Interviewer: Which surface of the target does this binder cover? Here are the sequences we start from.
Target, a CULT domain-containing protein: MDEILTTTAQPSDATVPLPQRDETVRCSACTHTITHNRAAIEVDGSHEHTFRNPAGYSFHVLCFSEAPGCLTTGVPTSEASWFRGFQWCYSLCAACHQHLGWRYLSTQRSFEGLIATRLLRPR
Starting binder, a 67-residue minibinder: NRKMTDFEYFEEAHKLAIQNKKENEELFKEAREKGLSEEETRRRAKAIVEKFRKKNLALLQRFYKSQ

Co-folded model of the target and the binder:
């Protein structure tokens, strides 16, 4: 009994890696390398969030698992934290010290919430 | 020097980021409109970077000192 067959071969989208364009995410002020698009993550179901601080300023925040080009400063605090269960510290560009966002910390993990308008991102 | 609060640090850092962005936008607009050379544009861009690097560092130093 043979069943030779076949099939409808799906056109292969041969998983040839697409040529990588610049994946680098840089500081808008000085172009220092901050992180990479591969570090992008979702937190609370989204990579992107819009938050308002107590003074009423709105921030478009992008979440990354790491931001090696940042300098973390200050003592972690939960005051006005936008992510439940996380404390935060300021994250600055390590080269020019522009405030880029916040490092969020819990007992289980950490991540970076970075202000989109202060980053240069590849298209 | 009195203690600089987190909010005061944030407010000053926010103002610096806005000013930095504005100066960069003005430079690149001028470069486009007047046809500034690549060298002149780069020179001015580096000056803006250094200006705000110094301002941001000074602000950070004041924040740490007040703690």
């Amino acid at each position: 009994m043979d069943e030779i067959l076949t099939t409808t071969a799906q056109p292969s989208d041969a998983t040839v890696p697409l040529p990588q364009r610049d994946e680098t995410v840089r500081c808008s002020a000085c172009t220092h390398t901050i992180t990479h698009n591969r570090a992008a993550i979702e937190v609370d179901g989204s990579h992107e969030h819009t938050f308002r601080n107590p003074a009423g300023y709105s921030f478009h925040v992008l979440c990354f698992s790491e931001a090696p080009g940042c300098l973390t400063t200050g003592v972690p605090t939960s005051e006005a934290s936008w992510f439940r269960g996380f404390q935060w510290c300021y994250s600055l560009c390590a080269a020019c010290h522009q405030h880029l966002g916040w490092r969020y910390l819990s007992t289980q993990r950490s991540f970076e919430g970075l202000i989109a308008t202060r980053l240069l991102r590849p298209r | 020097n009195r203690k600089m609060t987190d909010f005061e640090y944030f407010e000053e850092a926010h103002k610096l980021a806005i000013q930095n962005k504005k100066e960069n936008e003005e430079l690149f607009k001028e470069a486009r409109e007047k046809g500034l050379s690549e060298e002149e544009t780069r020179r001015r861009a580096k000056a803006i970077v250094e200006k705000f690097r110094k301002k941001n560092l000074a602000l950070l130093q004041r924040f740490y000192k007040s703690q």

Designer: It covers a face built from aromatic strand residues and the loops beside them. The CULT domain is best known from cereblon, where it binds thalidomide-type drugs. Two binder helices lie on this face. On helix 1, the binder's F10 rests against the target's Y57, F59, Y90 and H99, the binder's E11 hydrogen-bonds to Y57, and the binder's H14 reaches R118. On helix 2, the binder's R53 and N56 sit by the target loop around C96 and H97, and the binder's Y64 hydrogen-bonds to T73 at the far end.

Interviewer: How firm is all this?

Designer: The structures are models, and every effect on binding I describe comes from a computed interface score, not from an experiment.

Interviewer: Round 1 changes one residue on helix 1, H14->E. What does swapping histidine for an acid do?

Designer: It is expected to reduce affinity by a large margin, so the starting design stays the reference. The binder's H14 lies against the target's Y57 and F59 and hydrogen-bonds to R118. E14 forms a salt bridge with R118 but loses both aromatic neighbors. The likely cost is that a charged carboxylate replaces a ring among aromatics. Contacts elsewhere shift too, including the loss of the backbone hydrogen bond from the binder's D6 to Y90.

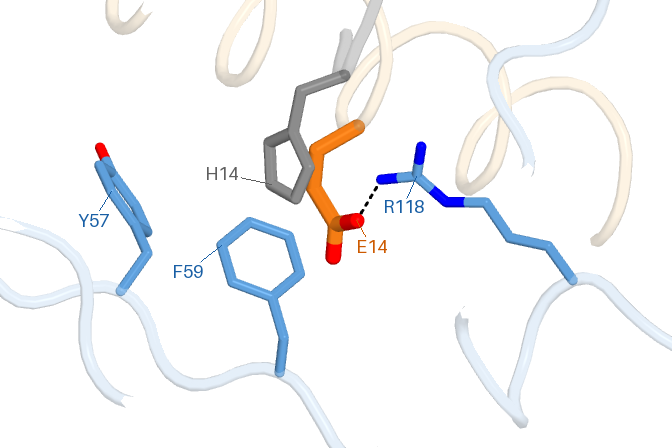
Round 1, H14->E, with the old side chain in gray, the new one in orange and the target's Y57, F59 and R118 in blue. Only one of the repeated predictions is pictured each time, with dashes for its possible hydrogen bonds; the text counts only contacts that most of the models share.

Interviewer: Round 2 makes two edits together, D6->N on helix 1 and R53->Q on helix 2. Both remove a charge. What follows?

Designer: The pair is expected to enhance affinity, and it becomes the new reference. At position 6 the contact is unchanged: the binder's backbone still hydrogen-bonds to the target's Y90. At position 53, arginine only lies against C96, while the glutamine stays there and its side chain also hydrogen-bonds to the backbone of A95. That new bond may explain the gain, but the edits come together, so neither can be credited alone.

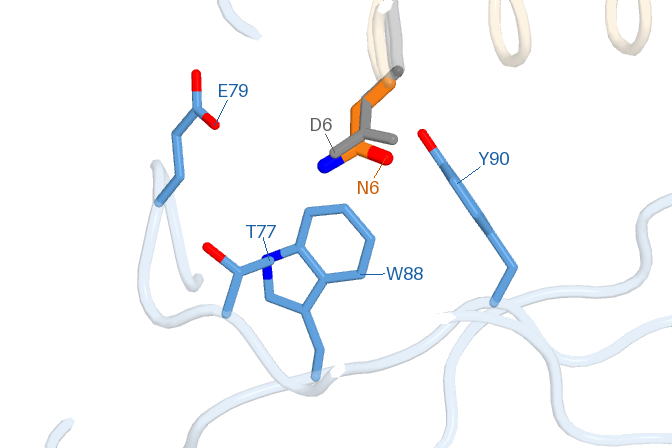
Round 2, showing D6->N near the target's T77, E79, W88 and Y90.

Interviewer: Round 3 is A13->V on helix 1, a small side chain made somewhat larger. How does it fare?

Designer: Predicted affinity drops sharply, and the reference stands. The binder's A13 makes only slight contact with the target's H99. With V13, the model no longer places the residue reliably against the target, so there are no new contacts to read. Added bulk in a tight spot is one possible reason, but the contacts don't settle it.

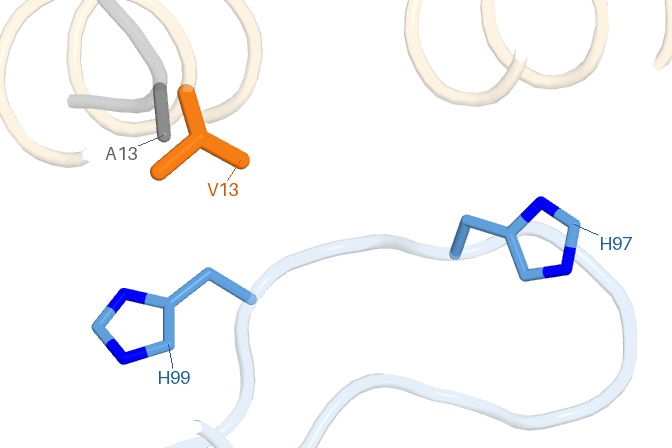
Round 3, A13->V, with the target's H97 and H99.

Interviewer: Round 4 goes to helix 2 with N56->F, an amide for a large aromatic ring. Does the loop accept it?

Designer: The prediction says no: affinity is expected to fall a long way, and the edit is not kept. The binder's N56 hydrogen-bonds through its side chain to the backbone of the target's C96 and rests on H97. Phenylalanine cannot make that bond, which probably matters here. The variant's own placement is too uncertain to say what F56 touches.

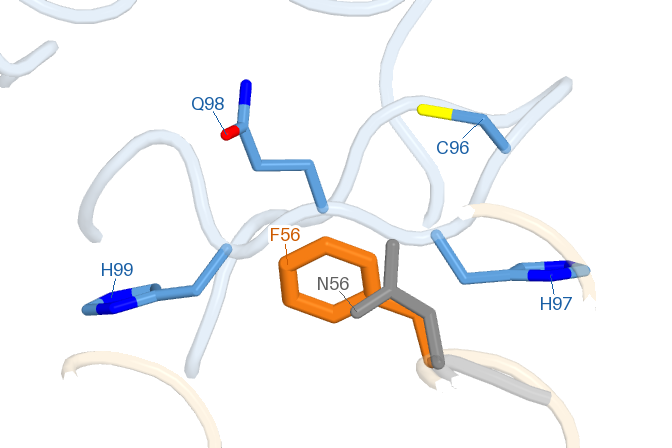
Round 4, N56->F laid onto the earlier design's pose, with the target's C96, H97, Q98 and H99.

Interviewer: Round 5 stays at that position with N56->M, which is greasy but flexible. Is the result any different?

Designer: It isn't. This edit too is expected to reduce affinity greatly, and the reference keeps N56. Methionine, like phenylalanine, lacks the amide that bonds to the backbone of the target's C96. Again the model gives no dependable position for the new side chain, so the lost bond is an inference rather than a full account.

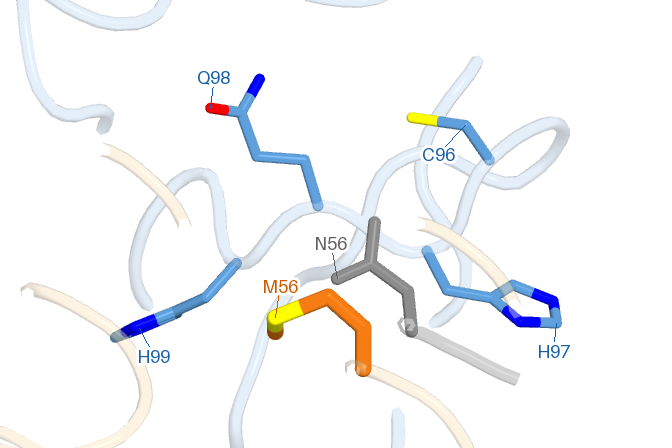
Round 5, N56->M, with the target's C96, H97, Q98 and H99.

Interviewer: Round 6 is A17->L, back on helix 1. What does a larger greasy side chain do there?

Designer: A large loss of affinity is predicted, so A17 stays. The binder's alanine sits against the target's Q98 and R118; leucine keeps R118 but loses Q98. Around it, the binder's F52 gains contacts with A29, C96 and Q98, while H14 leaves F59 and L60 leaves H97. The extra size may disturb how the helices settle, and the contacts gained by F52 evidently don't make up for it in the prediction.

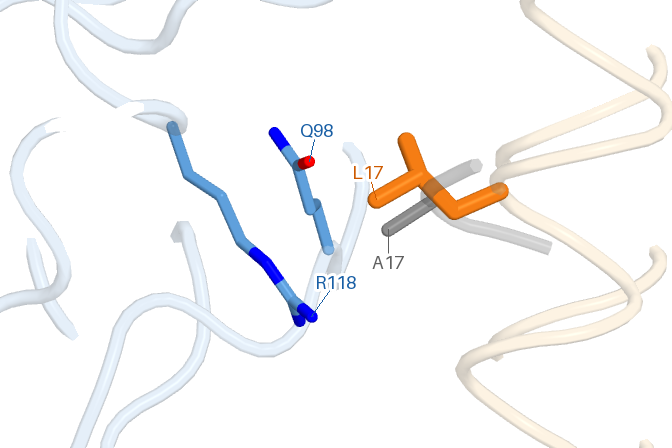
Round 6, A17->L, with the target's Q98 and R118.

Interviewer: Round 7 returns to position 6, near the start of helix 1, with N6->H. What does an imidazole ring do in place of the amide?

Designer: It is expected to enhance affinity, and H6 joins the reference. N6 touches the target only through its backbone, bonded to Y90. H6 puts its side chain to work, lying against W88 and Y90 and hydrogen-bonding to Y90. A ring that can also hydrogen-bond plausibly suits this aromatic patch. Nearby, the binder's F7 gains P54, and F10 exchanges Y57 for W82 and W102.

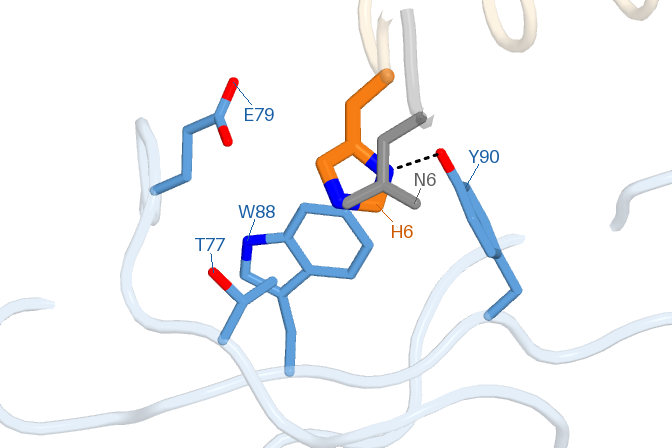
Round 7, N6->H, with the target's T77, E79, W88 and Y90.

Interviewer: Round 8 pairs N20->E on helix 1 with F63->L on helix 2. One edit adds a negative charge and the other removes an aromatic ring. What is the result?

Designer: Together they are expected to cut affinity heavily, and neither is carried forward. The binder's N20 only grazes the target's A29 and Q98, while F63 lies against Y90. Losing that ring-to-ring contact could be part of the cost, but neither new side chain is placed with confidence, and nothing here separates the two edits.

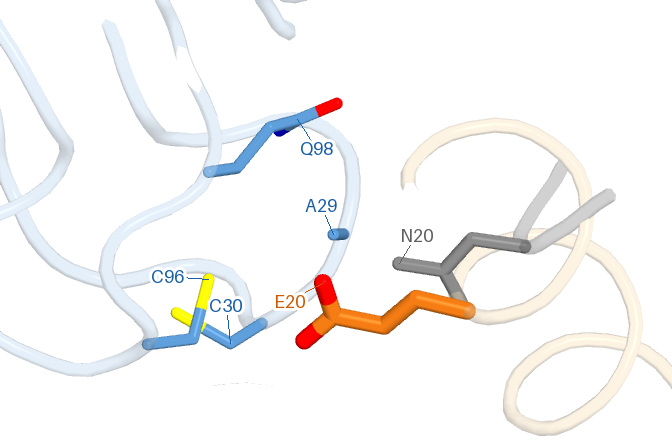
Round 8, showing N20->E near the target's A29, C30, C96 and Q98.

Interviewer: Round 9 is F10->E on helix 1, a large aromatic exchanged for an acid. How does that come out?

Designer: Affinity is expected to improve, and E10 enters the reference. The binder's F10 touches five target residues: N53, F59, W82, H99 and W102. E10 touches fewer, but it hydrogen-bonds to N53, Y90 and W102 and still lies against Y90. The likely lesson is that these target side chains offer polar groups that phenylalanine leaves unused. H6 also regains a backbone hydrogen bond to Y90, and F7 reaches E79 and A80.

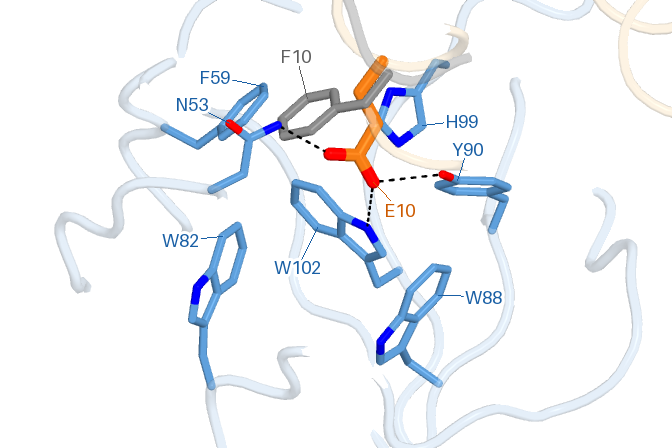
Round 9, F10->E, with the target's N53, F59, W82, W88, Y90, H99 and W102.

Interviewer: Round 10 has two edits, N20->R on helix 1 and A47->E on helix 2. Do the added charges matter?

Designer: Hardly, by this prediction: affinity is expected to stay about the same, and the reference is unchanged. R20 keeps N20's contact with the target's A29 and adds a side-chain hydrogen bond to the backbone of S28. Position 47 has no steady target contact before or after. The new bond brings no visible benefit, perhaps because it sits at the edge of the site, though the paired edits could also offset each other.

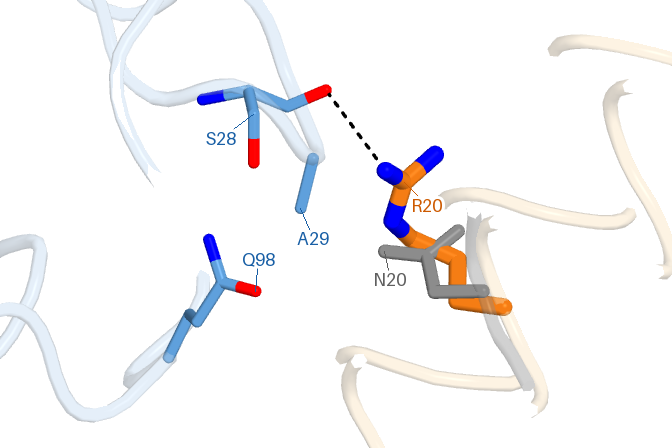
Round 10, showing N20->R near the target's S28, A29 and Q98.

Interviewer: Round 11 is Q53->L on helix 2, similar in size but without the amide. What changes?

Designer: A large drop in affinity is predicted, and Q53 stays. The glutamine's side chain hydrogen-bonds to the backbone of the target's A95 and rests on C96. L53 loses both contacts and sits against H97 instead. Leucine has no polar group for that backbone, which probably explains much of the loss. The binder's Y9 also leaves H99, and N56 leaves Q98.

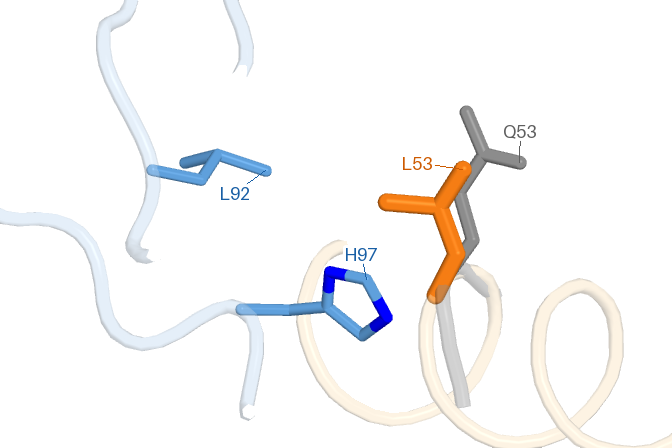
Round 11, Q53->L, with the old binder laid onto the new pose and the target's L92 and H97 drawn.

Interviewer: Round 12 is Y64->M, near the end of helix 2. What happens without the ring and its hydroxyl?

Designer: Affinity is expected to hold about level, so the reference keeps Y64. The binder's tyrosine hydrogen-bonds to the target's T73 and to the backbone of G74, and lies against both residues. M64 retains only a light touch on T73. Losing so much at so little predicted cost suggests that these contacts contribute little.

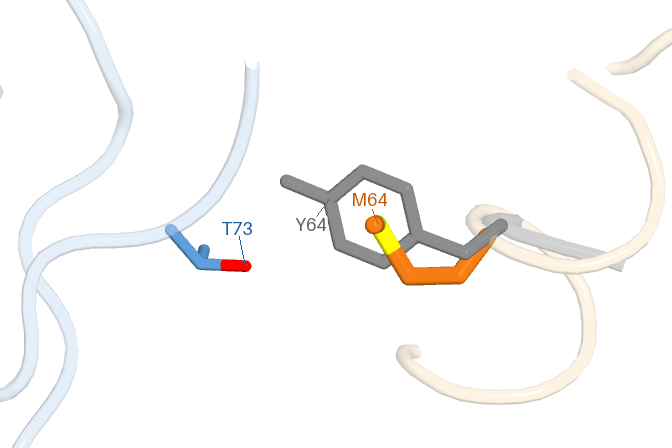
Round 12, Y64->M, with the old binder laid onto the new pose and the target's T73 drawn.

Interviewer: Round 13 is E10->L on helix 1, a greasy side chain where the acid now sits. What is the effect?

Designer: It is expected to reduce affinity, clearly though not drastically, and E10 remains. L10 still lies against the target's Y90, but the hydrogen bonds to N53, Y90 and W102 are gone, since leucine cannot form them. That is the probable reason. H6 also loses its backbone bond to Y90, and F7 lets go of E79 and A80.

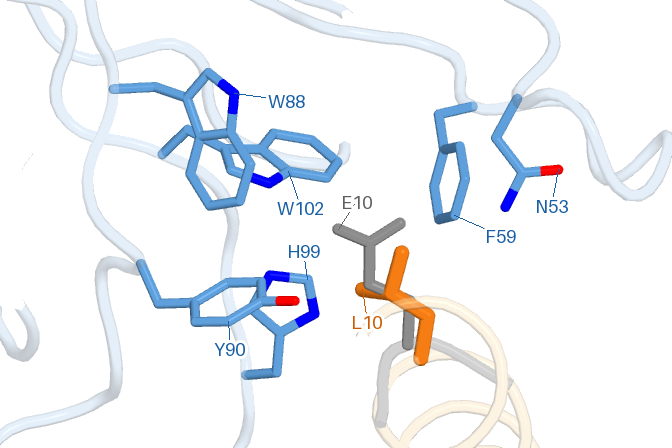
Round 13, E10->L, with the target's N53, F59, W88, Y90, H99 and W102.

Interviewer: Round 14 repeats H14->E, now on the current reference. Does the changed background matter?

Designer: It seems to. This time affinity is expected to stay about the same, and H14 is retained. In this reference the binder's H14 touches the target's Y57 but no longer F59, and it bonds to R118. E14 keeps Y57 and forms a salt bridge with R118. In round 1 the same edit lost its aromatic contacts; here it loses none, which may be why the penalty disappears.

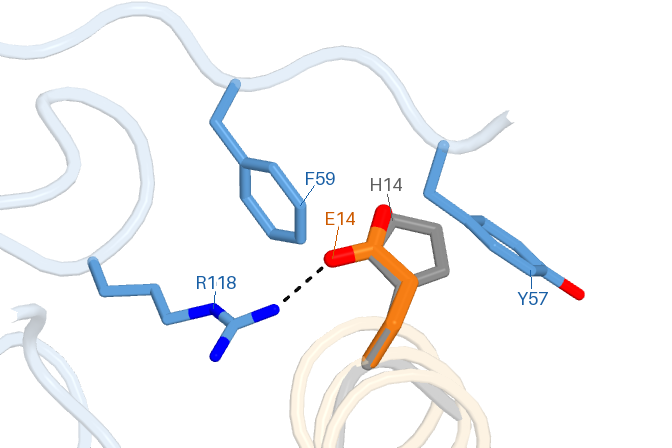
Round 14, H14->E, with the target's Y57, F59 and R118.

Interviewer: Round 15 combines Q53->L with Y64->F, both on helix 2. How does the pair do?

Designer: The pair is expected to weaken binding, so the reference stays put. L53 remains against the target's C96 but lacks the hydrogen bond to the backbone of A95. F64 still lies on T73 and G74 without tyrosine's hydrogen bonds. The loss at 53 is the likelier cause, given round 11, but Y64->F is not tested alone.

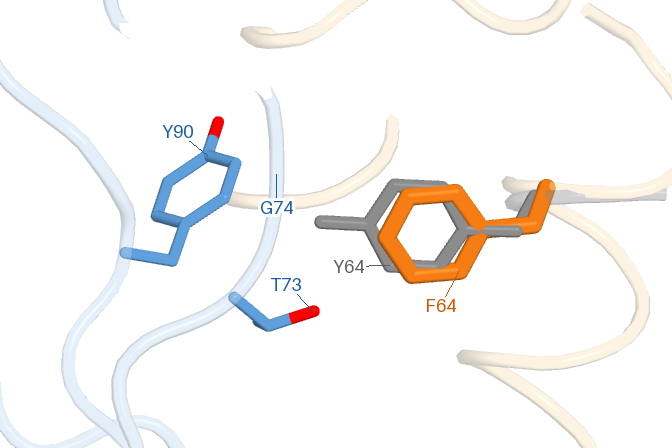
Round 15, showing Y64->F near the target's T73, G74 and Y90.

Interviewer: Round 16 is Y64->L, a branched greasy side chain in place of tyrosine. What does the prediction say?

Designer: No real change in affinity is expected, and the reference keeps its tyrosine. L64 gives up the hydrogen bonds to the target's T73 and the G74 backbone, leaving a faint contact with T73. As with methionine, the likely reading is that this end of the helix adds little.

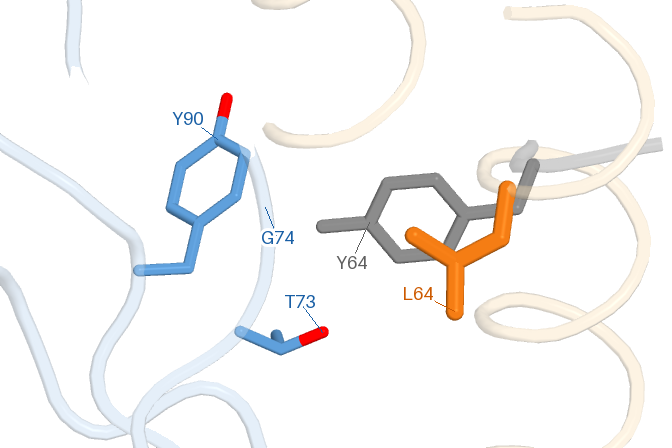
Round 16, Y64->L, with the target's T73, G74 and Y90.

Interviewer: Round 17 is H14->L on helix 1, which takes away the polar group facing R118. Is that costly?

Designer: Not noticeably: predicted affinity is about even, and the edit is not adopted. L14 keeps the contact with the target's Y57 but loses the hydrogen bond to R118, and E10 loses its bond to W102. Contact with Y57 may be enough at this position, since E14 keeps it too in this background.

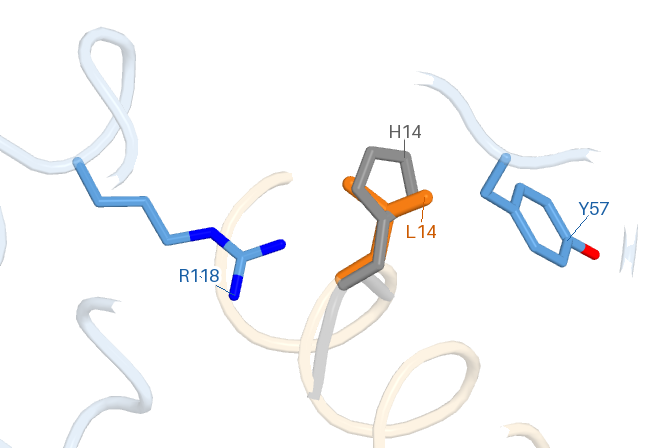
Round 17, H14->L, with the target's Y57 and R118.

Interviewer: Which design finishes as the best?

Designer: The reference set in round 9. It differs from the start by D6->H, F10->E and R53->Q, and its predicted affinity is far better than the starting design's.
Final binder: NRKMTHFEYEEEAHKLAIQNKKENEELFKEAREKGLSEEETRRRAKAIVEKFQKKNLALLQRFYKSQ

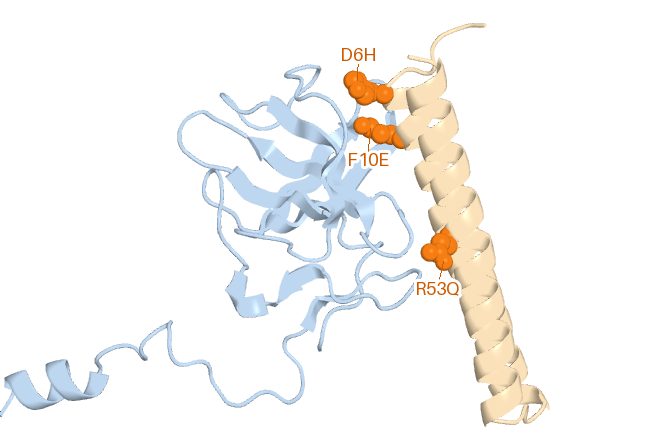
The whole final complex, with the target in pale blue, the binder in pale orange and the side chains that differ from the start as orange spheres.

Interviewer: So what does this target want from a binder?

Designer: The predictions favor polar side chains matched to particular partners, even on a face this aromatic. At position 6, they favor an aromatic ring that can hydrogen-bond, as histidine does against the target's W88 and Y90. At position 10, they favor glutamate, which bonds to N53, Y90 and W102, over phenylalanine or leucine.

On helix 2, positions 53 and 56 should carry amides that reach the backbone of the target's A95 and C96. Greasy replacements are best avoided there: leucine at 53 does badly alone and in a pair, and both phenylalanine and methionine fail at 56.

Positions 13 and 17 favor alanine over the larger side chains tried. Position 14 accepts histidine, glutamate or leucine in the final background, though glutamate looked costly in the original one. Position 64 is forgiving, and arginine at 20 looks neutral alongside A47->E. Keeping F63 against Y90 is sensible but unproven, because its only test came with a second edit. F7, Y9, E11 and L60 also touch the target, but no round changes them, so their importance remains open.